# A nanobody against the strand face of a WYL domain

The surface this nanobody covers is mostly β-strand, with a few loop residues at its margins. It mixes exposed leucine and isoleucine side chains with small polar groups, charged residues and accessible backbone. The target is a WYL domain-containing protein from Geomicrobium, and the sequence may be just one domain of it.

Target sequence: MIGYVLQHSLSSGKPVSIIYEAKDGILSQRRVTVRRMDENTALVWCHYKRAVRTLKIANILSAEKQKEYA

Starting nanobody: DVQLVESGGGLVQPGGSLRLSCAASGRTISTDTMGWFRQAPGKEREFVVAINWEGTTFDAVSLEGRFTISRDNAKNTVYLQINSLRPEDTAVYYCASMRDLDGGDSDEDNLMSYWGQGTLVTVSS

Folding the sequences together gives this model.
Amino acid sequence: MIGYVLQHSLSSGKPVSIIYEAKDGILSQRRVTVRRMDENTALVWCHYKRAVRTLKIANILSAEKQKEYA
Amino acid sequence: DVQLVESGGGLVQPGGSLRLSCAASGRTISTDTMGWFRQAPGKEREFVVAINWEGTTFDAVSLEGRFTISRDNAKNTVYLQINSLRPEDTAVYYCASMRDLDGGDSDEDNLMSYWGQGTLVTVSS
């Protein structure tokens, strides 16, 4: 399910929201657009930092598509 | 000081329902992503569900929609509705506050997650 949402972002270029657990157990909610991915990692554009990050997919706890009309 | 205080845990029968509350103080949570986690005896802490400030909900893949999060910003409180309780849902349930950050690993100095003390849910067999 998470992989499906990430793949949707990759193919559509649309942002998605994720819950991410970083080192030391620090949690964040991020808005990202997936640029590339493989089975273990995703190269994403982080919208608030305006930076590219490589995230471990195993550390993504949840992913949701953004609602376009909310 | 930021405090998250969970309540509503207890002993319930399988198939029952329970609503947990998480009251926050020291911080207005209306702009946070709030979440629920659980830890069963002998297991690692597990993500359950979260809700962000826009109302987007985030569900753990394995929990099949039995867990519903909601928030009441006027009361600075989030809720977890648990339906169709099963013995494997027995755990300590924790509320957590997550900042809605684009944060990366490089901003560690100011990143914080806040956790409650937990409330025990026991589902009898």

Residues are numbered sequentially along each chain, without an antibody numbering scheme. All structures and effects are computed, by comparing predicted interfaces, and none is measured.

At the start, the binder's framework residues F37, F47 and W115 cover target L27 and L61. CDR2 lies over target S17 to I19, S62 and E64, while CDR3 runs along target I26 to Q29. Each round makes one or more replacements in the parent, the best design up to that point.

## The CDR3 base and the surroundings of target Q29

Round 1 replaces S with N at position 113, at the base of CDR3, where the serine hydrogen-bonds to the backbone of target L27. Computed binding goes up, and this design becomes the parent. The asparagine keeps the bond and also packs against L27, while binder R99 gains a backbone-to-backbone hydrogen bond with target Q29. A slightly longer polar side chain probably fills the space better and helps seat CDR3 along the strand.

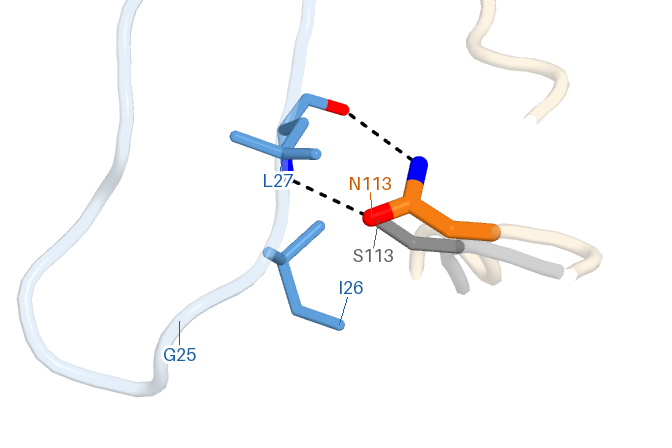
S to N at position 113 beside target G25, I26 and L27, with the old side chain gray, the new one orange and target residues blue. Throughout, dashed lines are the polar contacts of just the one model drawn; the discussion ignores those that don't recur across predictions.

Round 2 tries T to E at position 56, a CDR2 residue resting against target E64. Predicted binding is about the same, so the parent stays. The glutamate hydrogen-bonds to target S17, but the backbone bond between binder R99 and target Q29 is lost. Gain and loss may cancel.

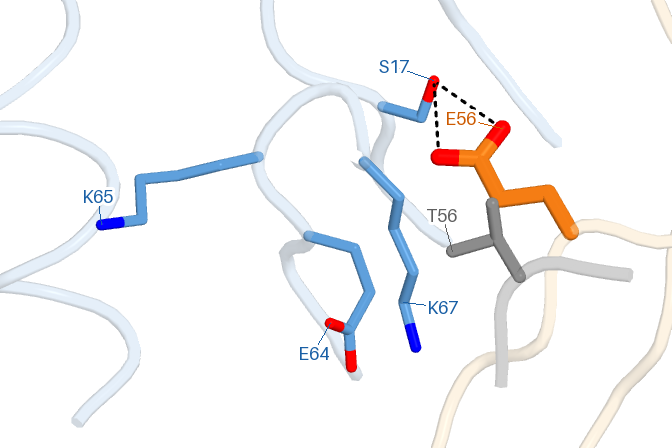
T to E at position 56, with target S17, E64, K65 and K67.

In round 3, the replacement is T to I at position 33 in CDR1, where the threonine packs against target Q29. It is predicted to weaken binding and is dropped. Isoleucine still touches Q29, but binder M98 loses contact with target I19, and binder E108 with target K49. A bulkier, wholly nonpolar group may fit poorly beside the glutamine and nudge CDR3 aside.

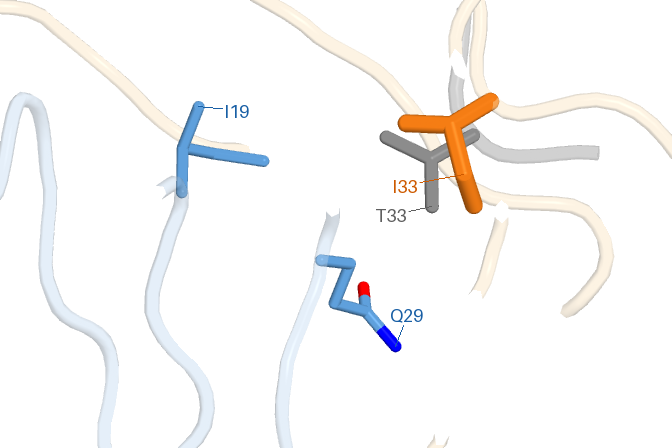
T to I at position 33, with target I19 and Q29.

Round 4 combines T to K at position 33 with N to S at position 113. In the parent, these positions contact target Q29 and L27, respectively. By the model, this design is far less likely to bind, and it is discarded. No reliable arrangement of the complex emerges. Because the starting design does dock with S113 and differs only at position 33, the lysine is the likely cause, perhaps too long and charged for the space by Q29.

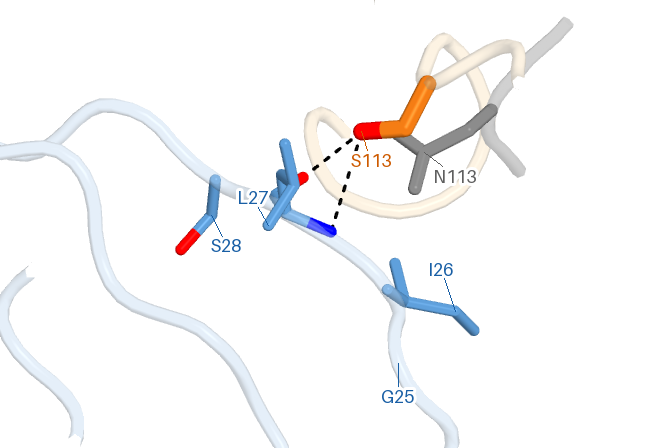
N to S at position 113, one of the round's two replacements, with target G25, I26, L27 and S28.

## The flanks of CDR2 and CDR3

Round 5 makes T to S at position 57 in CDR2, which only grazes target E64. Computed binding holds level, and the parent is kept. Serine is just as remote from the target, suggesting that the threonine's methyl group matters little. Elsewhere, binder D102 gains a hydrogen bond to the backbone of target R31, and binder V61 loses contact with target M1.

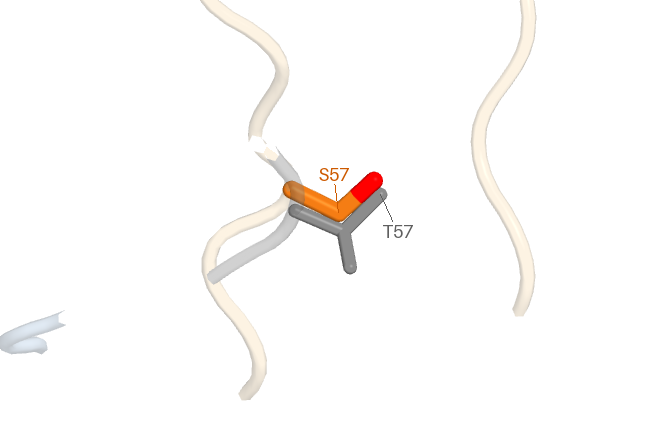
T to S at position 57, with no target residue near enough to be drawn.

Round 6 turns to CDR3 with L to N at position 111, where the leucine leans on target I26. The modelled complex is about as stable as before, and the replacement is not taken up. Asparagine hardly reaches I26, and binder E108 comes away from target K49. Both contacts appear dispensable.

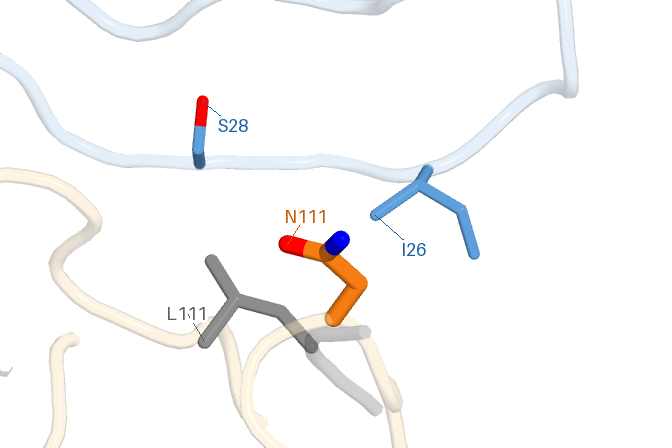
L to N at position 111, with target I26 and S28.

Round 7 pairs E to N at position 54 with T to E at position 56, both in CDR2. Binder E54 has no consistent contact, and T56 packs against target E64. The pair is predicted to destabilize the complex, so the parent stands. N54 finds no steady partner, E56 only brushes target S17, K65 and K67, and binder N52 loses its hydrogen bond to target Q29. Since E56 alone is neutral in this parent, N54 or the combination probably disturbs the loop.

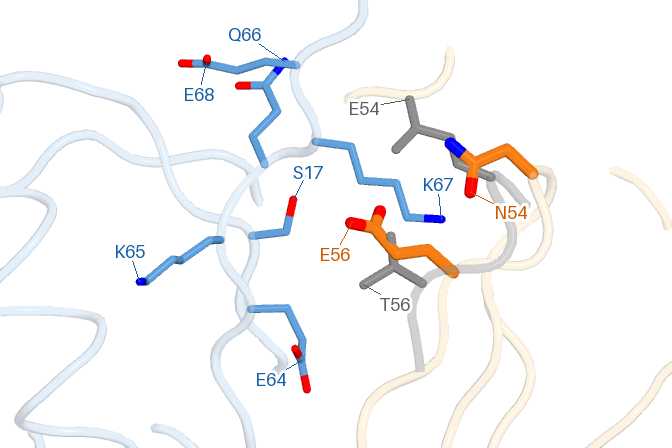
E to N at position 54 and T to E at position 56, with target S17 and E64 through E68.

Round 8 brings together W to H at position 53 in CDR2 and L to F at position 111. The tryptophan has no lasting contact with the target, while the leucine packs on target I26. Together they are predicted to strengthen binding, and both pass into the new parent. Neither new side chain touches the target steadily. Instead, binder N52 now packs against target Q29, binder R99 packs against target S28, and binder D102 hydrogen-bonds to Q29, although binder E108 loses its packing on target K49. The benefit may come indirectly through loop shape, and it cannot be assigned to either replacement.

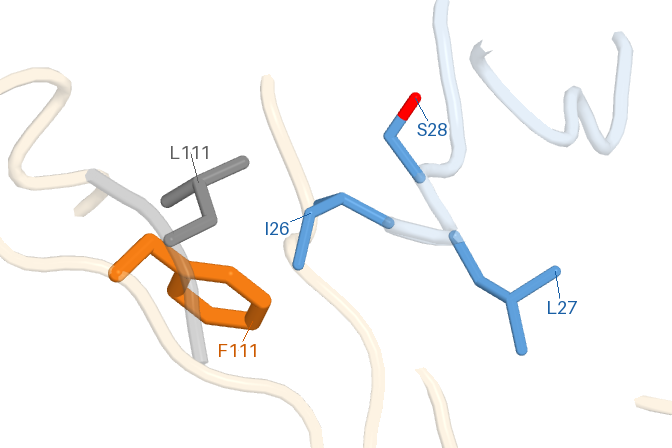
L to F at position 111, one of the round's two replacements, with target I26, L27 and S28.

## CDR3 along the target strand

Round 9 makes R to E at position 99 and N to A at position 113. Binder R99 forms backbone hydrogen bonds with target L27 and Q29 and packs on S28. Binder N113 packs on target I26 and L27 and bonds to the L27 backbone. Computed binding falls sharply, and the pair is rejected. The model cannot place the binder with confidence. Alanine has no side-chain hydrogen-bonding group, and the charge reversal may unsettle the backbone pairing, but their shares of the loss are unknown.

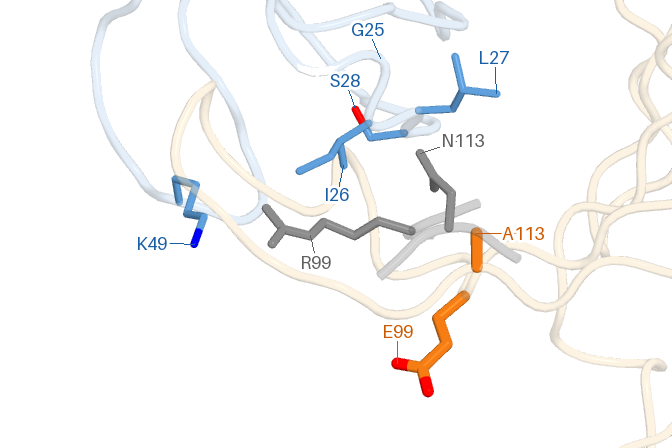
R to E at position 99 and N to A at position 113, with target G25 through S28 and K49.

Round 10 tests N to S at position 113 alone, again altering the residue that sits against target I26 and L27. The design is less likely to bind, by the model, so asparagine stays. Serine preserves the hydrogen bond to the L27 backbone but gives up the packing. This agrees with round 1 and suggests that asparagine's advantage is its closer fit.

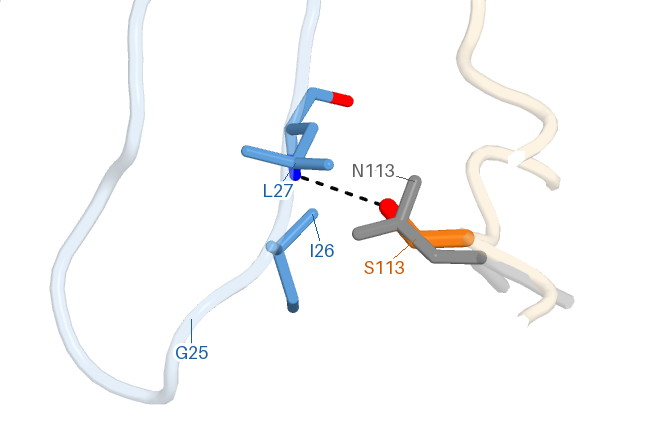
N to S at position 113, with target G25, I26 and L27.

## CDR2 near target S62 and the middle of CDR3

Round 11 repeats T to S at position 57 in the current parent, where the threonine still just skims target E64. There is no appreciable shift in predicted binding, and threonine remains. Serine makes the same faint contact, so the position seems indifferent to this swap in both backgrounds.

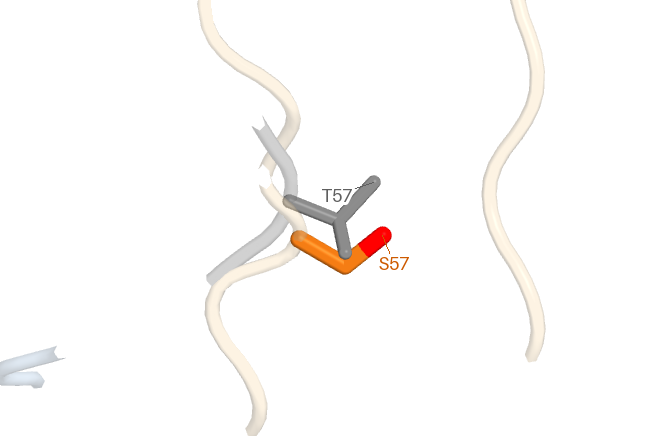
T to S at position 57, with no target residue within drawing range.

Round 12 introduces F to R at position 58. This CDR2 phenylalanine spreads across target S17, I18, I19, Q29, S62 and E64. The replacement is predicted to destabilize the complex severely and is set aside. No dependable docking is found. Although target E64 offers an opposite charge, a long, charged arginine is probably hard to accommodate in an enclosed site that includes I19.

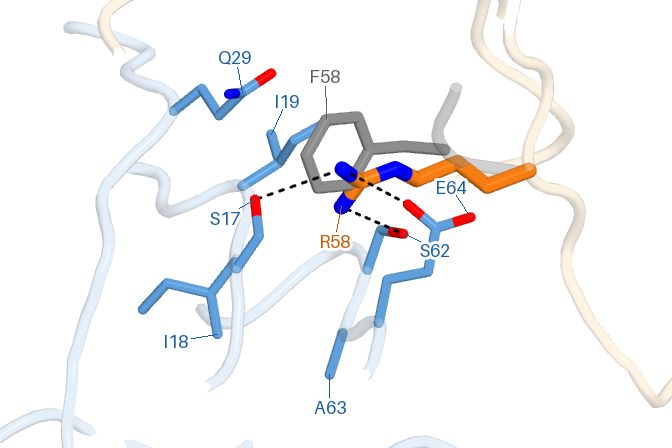
F to R at position 58, with target S17, I18, I19, Q29, S62, A63 and E64.

Round 13 combines D to T at position 59 in CDR2 with E to M at position 108 in CDR3. Binder D59 has a backbone hydrogen bond to target S62, and E108 lies at the fringe of target K49. Computed binding is essentially unchanged, as is the choice of parent. T59 only grazes target S62 and E64, and M108 only grazes target Y48. Neither acid appears essential, though opposing effects could be hidden in the pair.

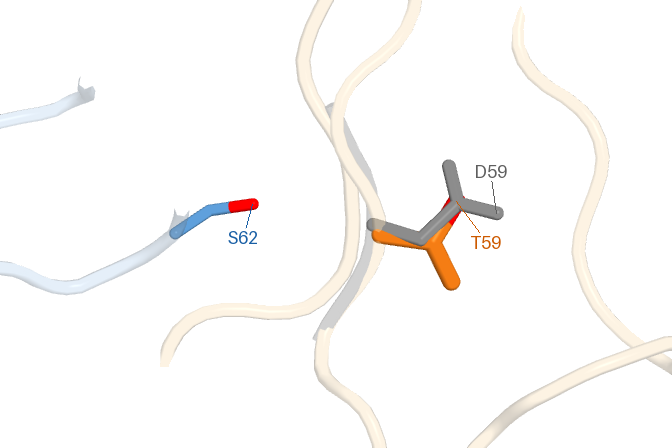
D to T at position 59, one of the round's two replacements, with target S62.

Round 14 makes D to V at position 105 and E to R at position 108. These CDR3 acids lightly touch target Y48 and K49, respectively. The model finds this design about as likely to bind as the parent, which is retained. V105 stays at the margin of Y48, R108 has no steady contact, and binder R99 loses its packing on target S28. This part of the loop probably faces mostly solvent, which would explain its tolerance of charge changes.

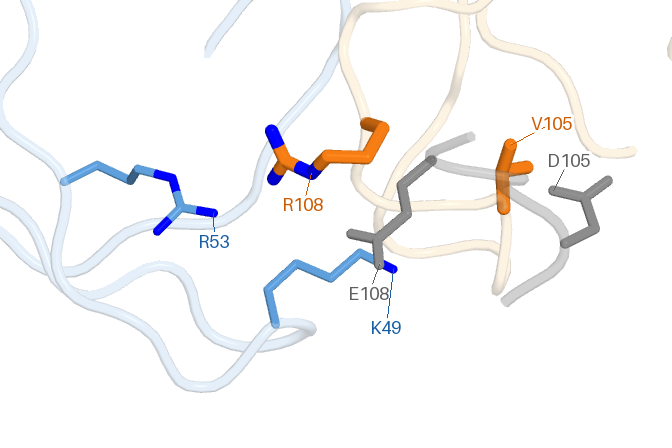
D to V at position 105 and E to R at position 108, with target K49 and R53.

Round 15 tries F to N at position 58, replacing the ring that covers target S17 to I19, Q29, S62 and E64. Computed binding rises, and this design takes over as parent. The asparagine hydrogen-bonds to the side chain and backbone of target S17 and to target S62, while packing against both serines and I19. Binder D59 gains a backbone hydrogen bond to target E64, though the two like charges now sit close, and binder D102 loses its hydrogen bonds to target Q29 and R31. A compact, neutral amide likely suits this site because it satisfies polar groups that phenylalanine merely covers, without arginine's length or charge.

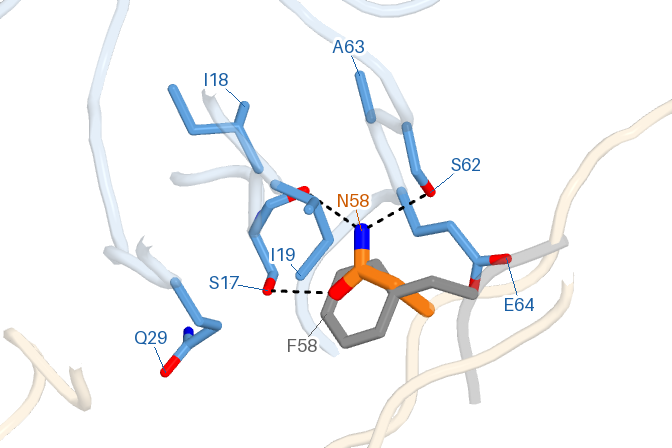
F to N at position 58, with target S17, I18, I19, Q29, S62, A63 and E64.

## CDR3 against target L27 to R30

Round 16 replaces L with Y at position 101. The leucine packs on target S28 and R30, and its backbone pairs with that of target Q29. This is predicted to weaken binding greatly, so leucine is kept. Tyrosine retains the backbone bond and the R30 contact, but leaves S28 and reaches target Y48 and K49. The larger ring may not fit where leucine nestles, although the contacts alone do not account for so large a loss.

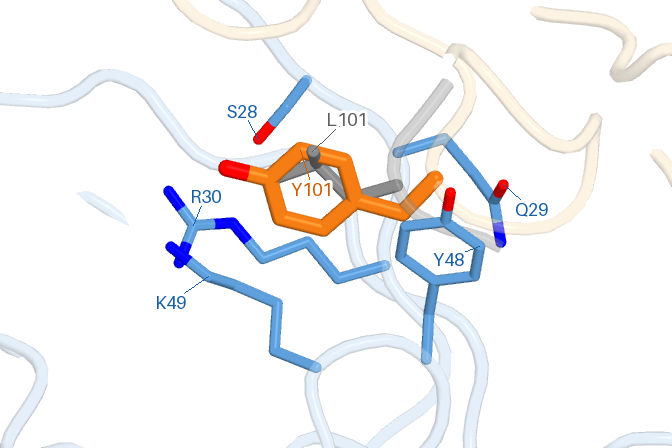
L to Y at position 101, with target S28, Q29, R30, Y48 and K49.

Round 17 makes N to L at position 113, where the asparagine packs on target L27 and bonds to its backbone. Predicted binding drops steeply, and the parent is unchanged. The model settles on no convincing complex. Leucine is near asparagine in size but cannot hydrogen-bond through its side chain, so it would probably leave a polar backbone group covered and unpaired.

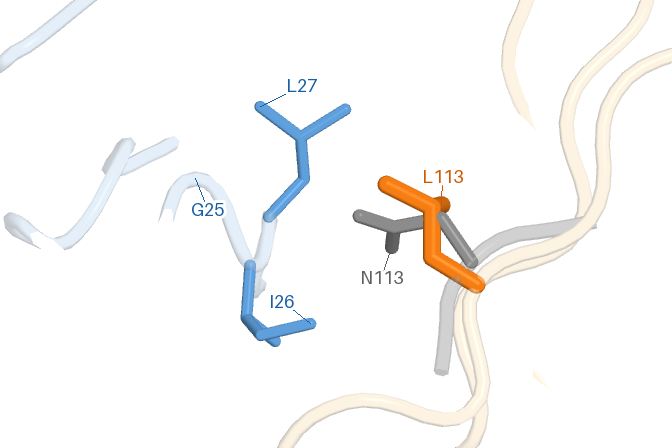
N to L at position 113, overlaid on the parent's pose, with target G25, I26 and L27.

## The interface as a whole

The best design is the one from round 15. It carries W to H at position 53, F to N at position 58, L to F at position 111 and S to N at position 113. It is predicted to bind far better than the starting nanobody, though confidence in the modelled interface is only moderate.

Final nanobody: DVQLVESGGGLVQPGGSLRLSCAASGRTISTDTMGWFRQAPGKEREFVVAINHEGTTNDAVSLEGRFTISRDNAKNTVYLQINSLRPEDTAVYYCASMRDLDGGDSDEDNFMNYWGQGTLVTVSS

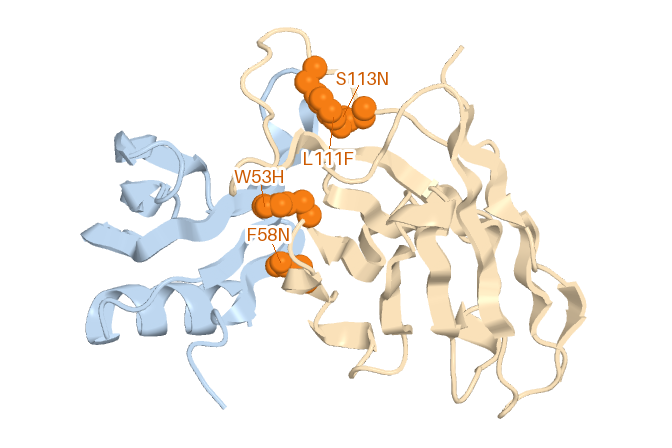
The final complex, with the target pale blue, the binder pale orange and side chains that differ from the start as orange spheres.

The predictions favor a nonpolar cover with compact polar side chains around it. Binder F37, F47, A50, M98 and W115 shield target I19, L27 and L61, although none of these binder positions is varied here. CDR3 pairs with the backbone of target L27 and Q29 through binder R99 and L101. In the final model, binder D102 and D107 also form salt bridges with target R31 and K49, whose value is untested.

The clearest preferences are for asparagine at two binder positions. At 113 it both hydrogen-bonds and packs at target L27, and at 58 it links target S17 and S62. Threonine at 33 and leucine at 101 fare better than the larger residues tried. H53 and F111 are supported only as a pair, while positions 56, 57, 59, 105 and 108 show some tolerance.

The predictions argue against long, positively charged side chains at 33 or 58, isoleucine at 33, tyrosine at 101, and N54 combined with E56. They also disfavor giving up the side-chain hydrogen bond at 113, whether with leucine alone or with alanine alongside glutamate at 99.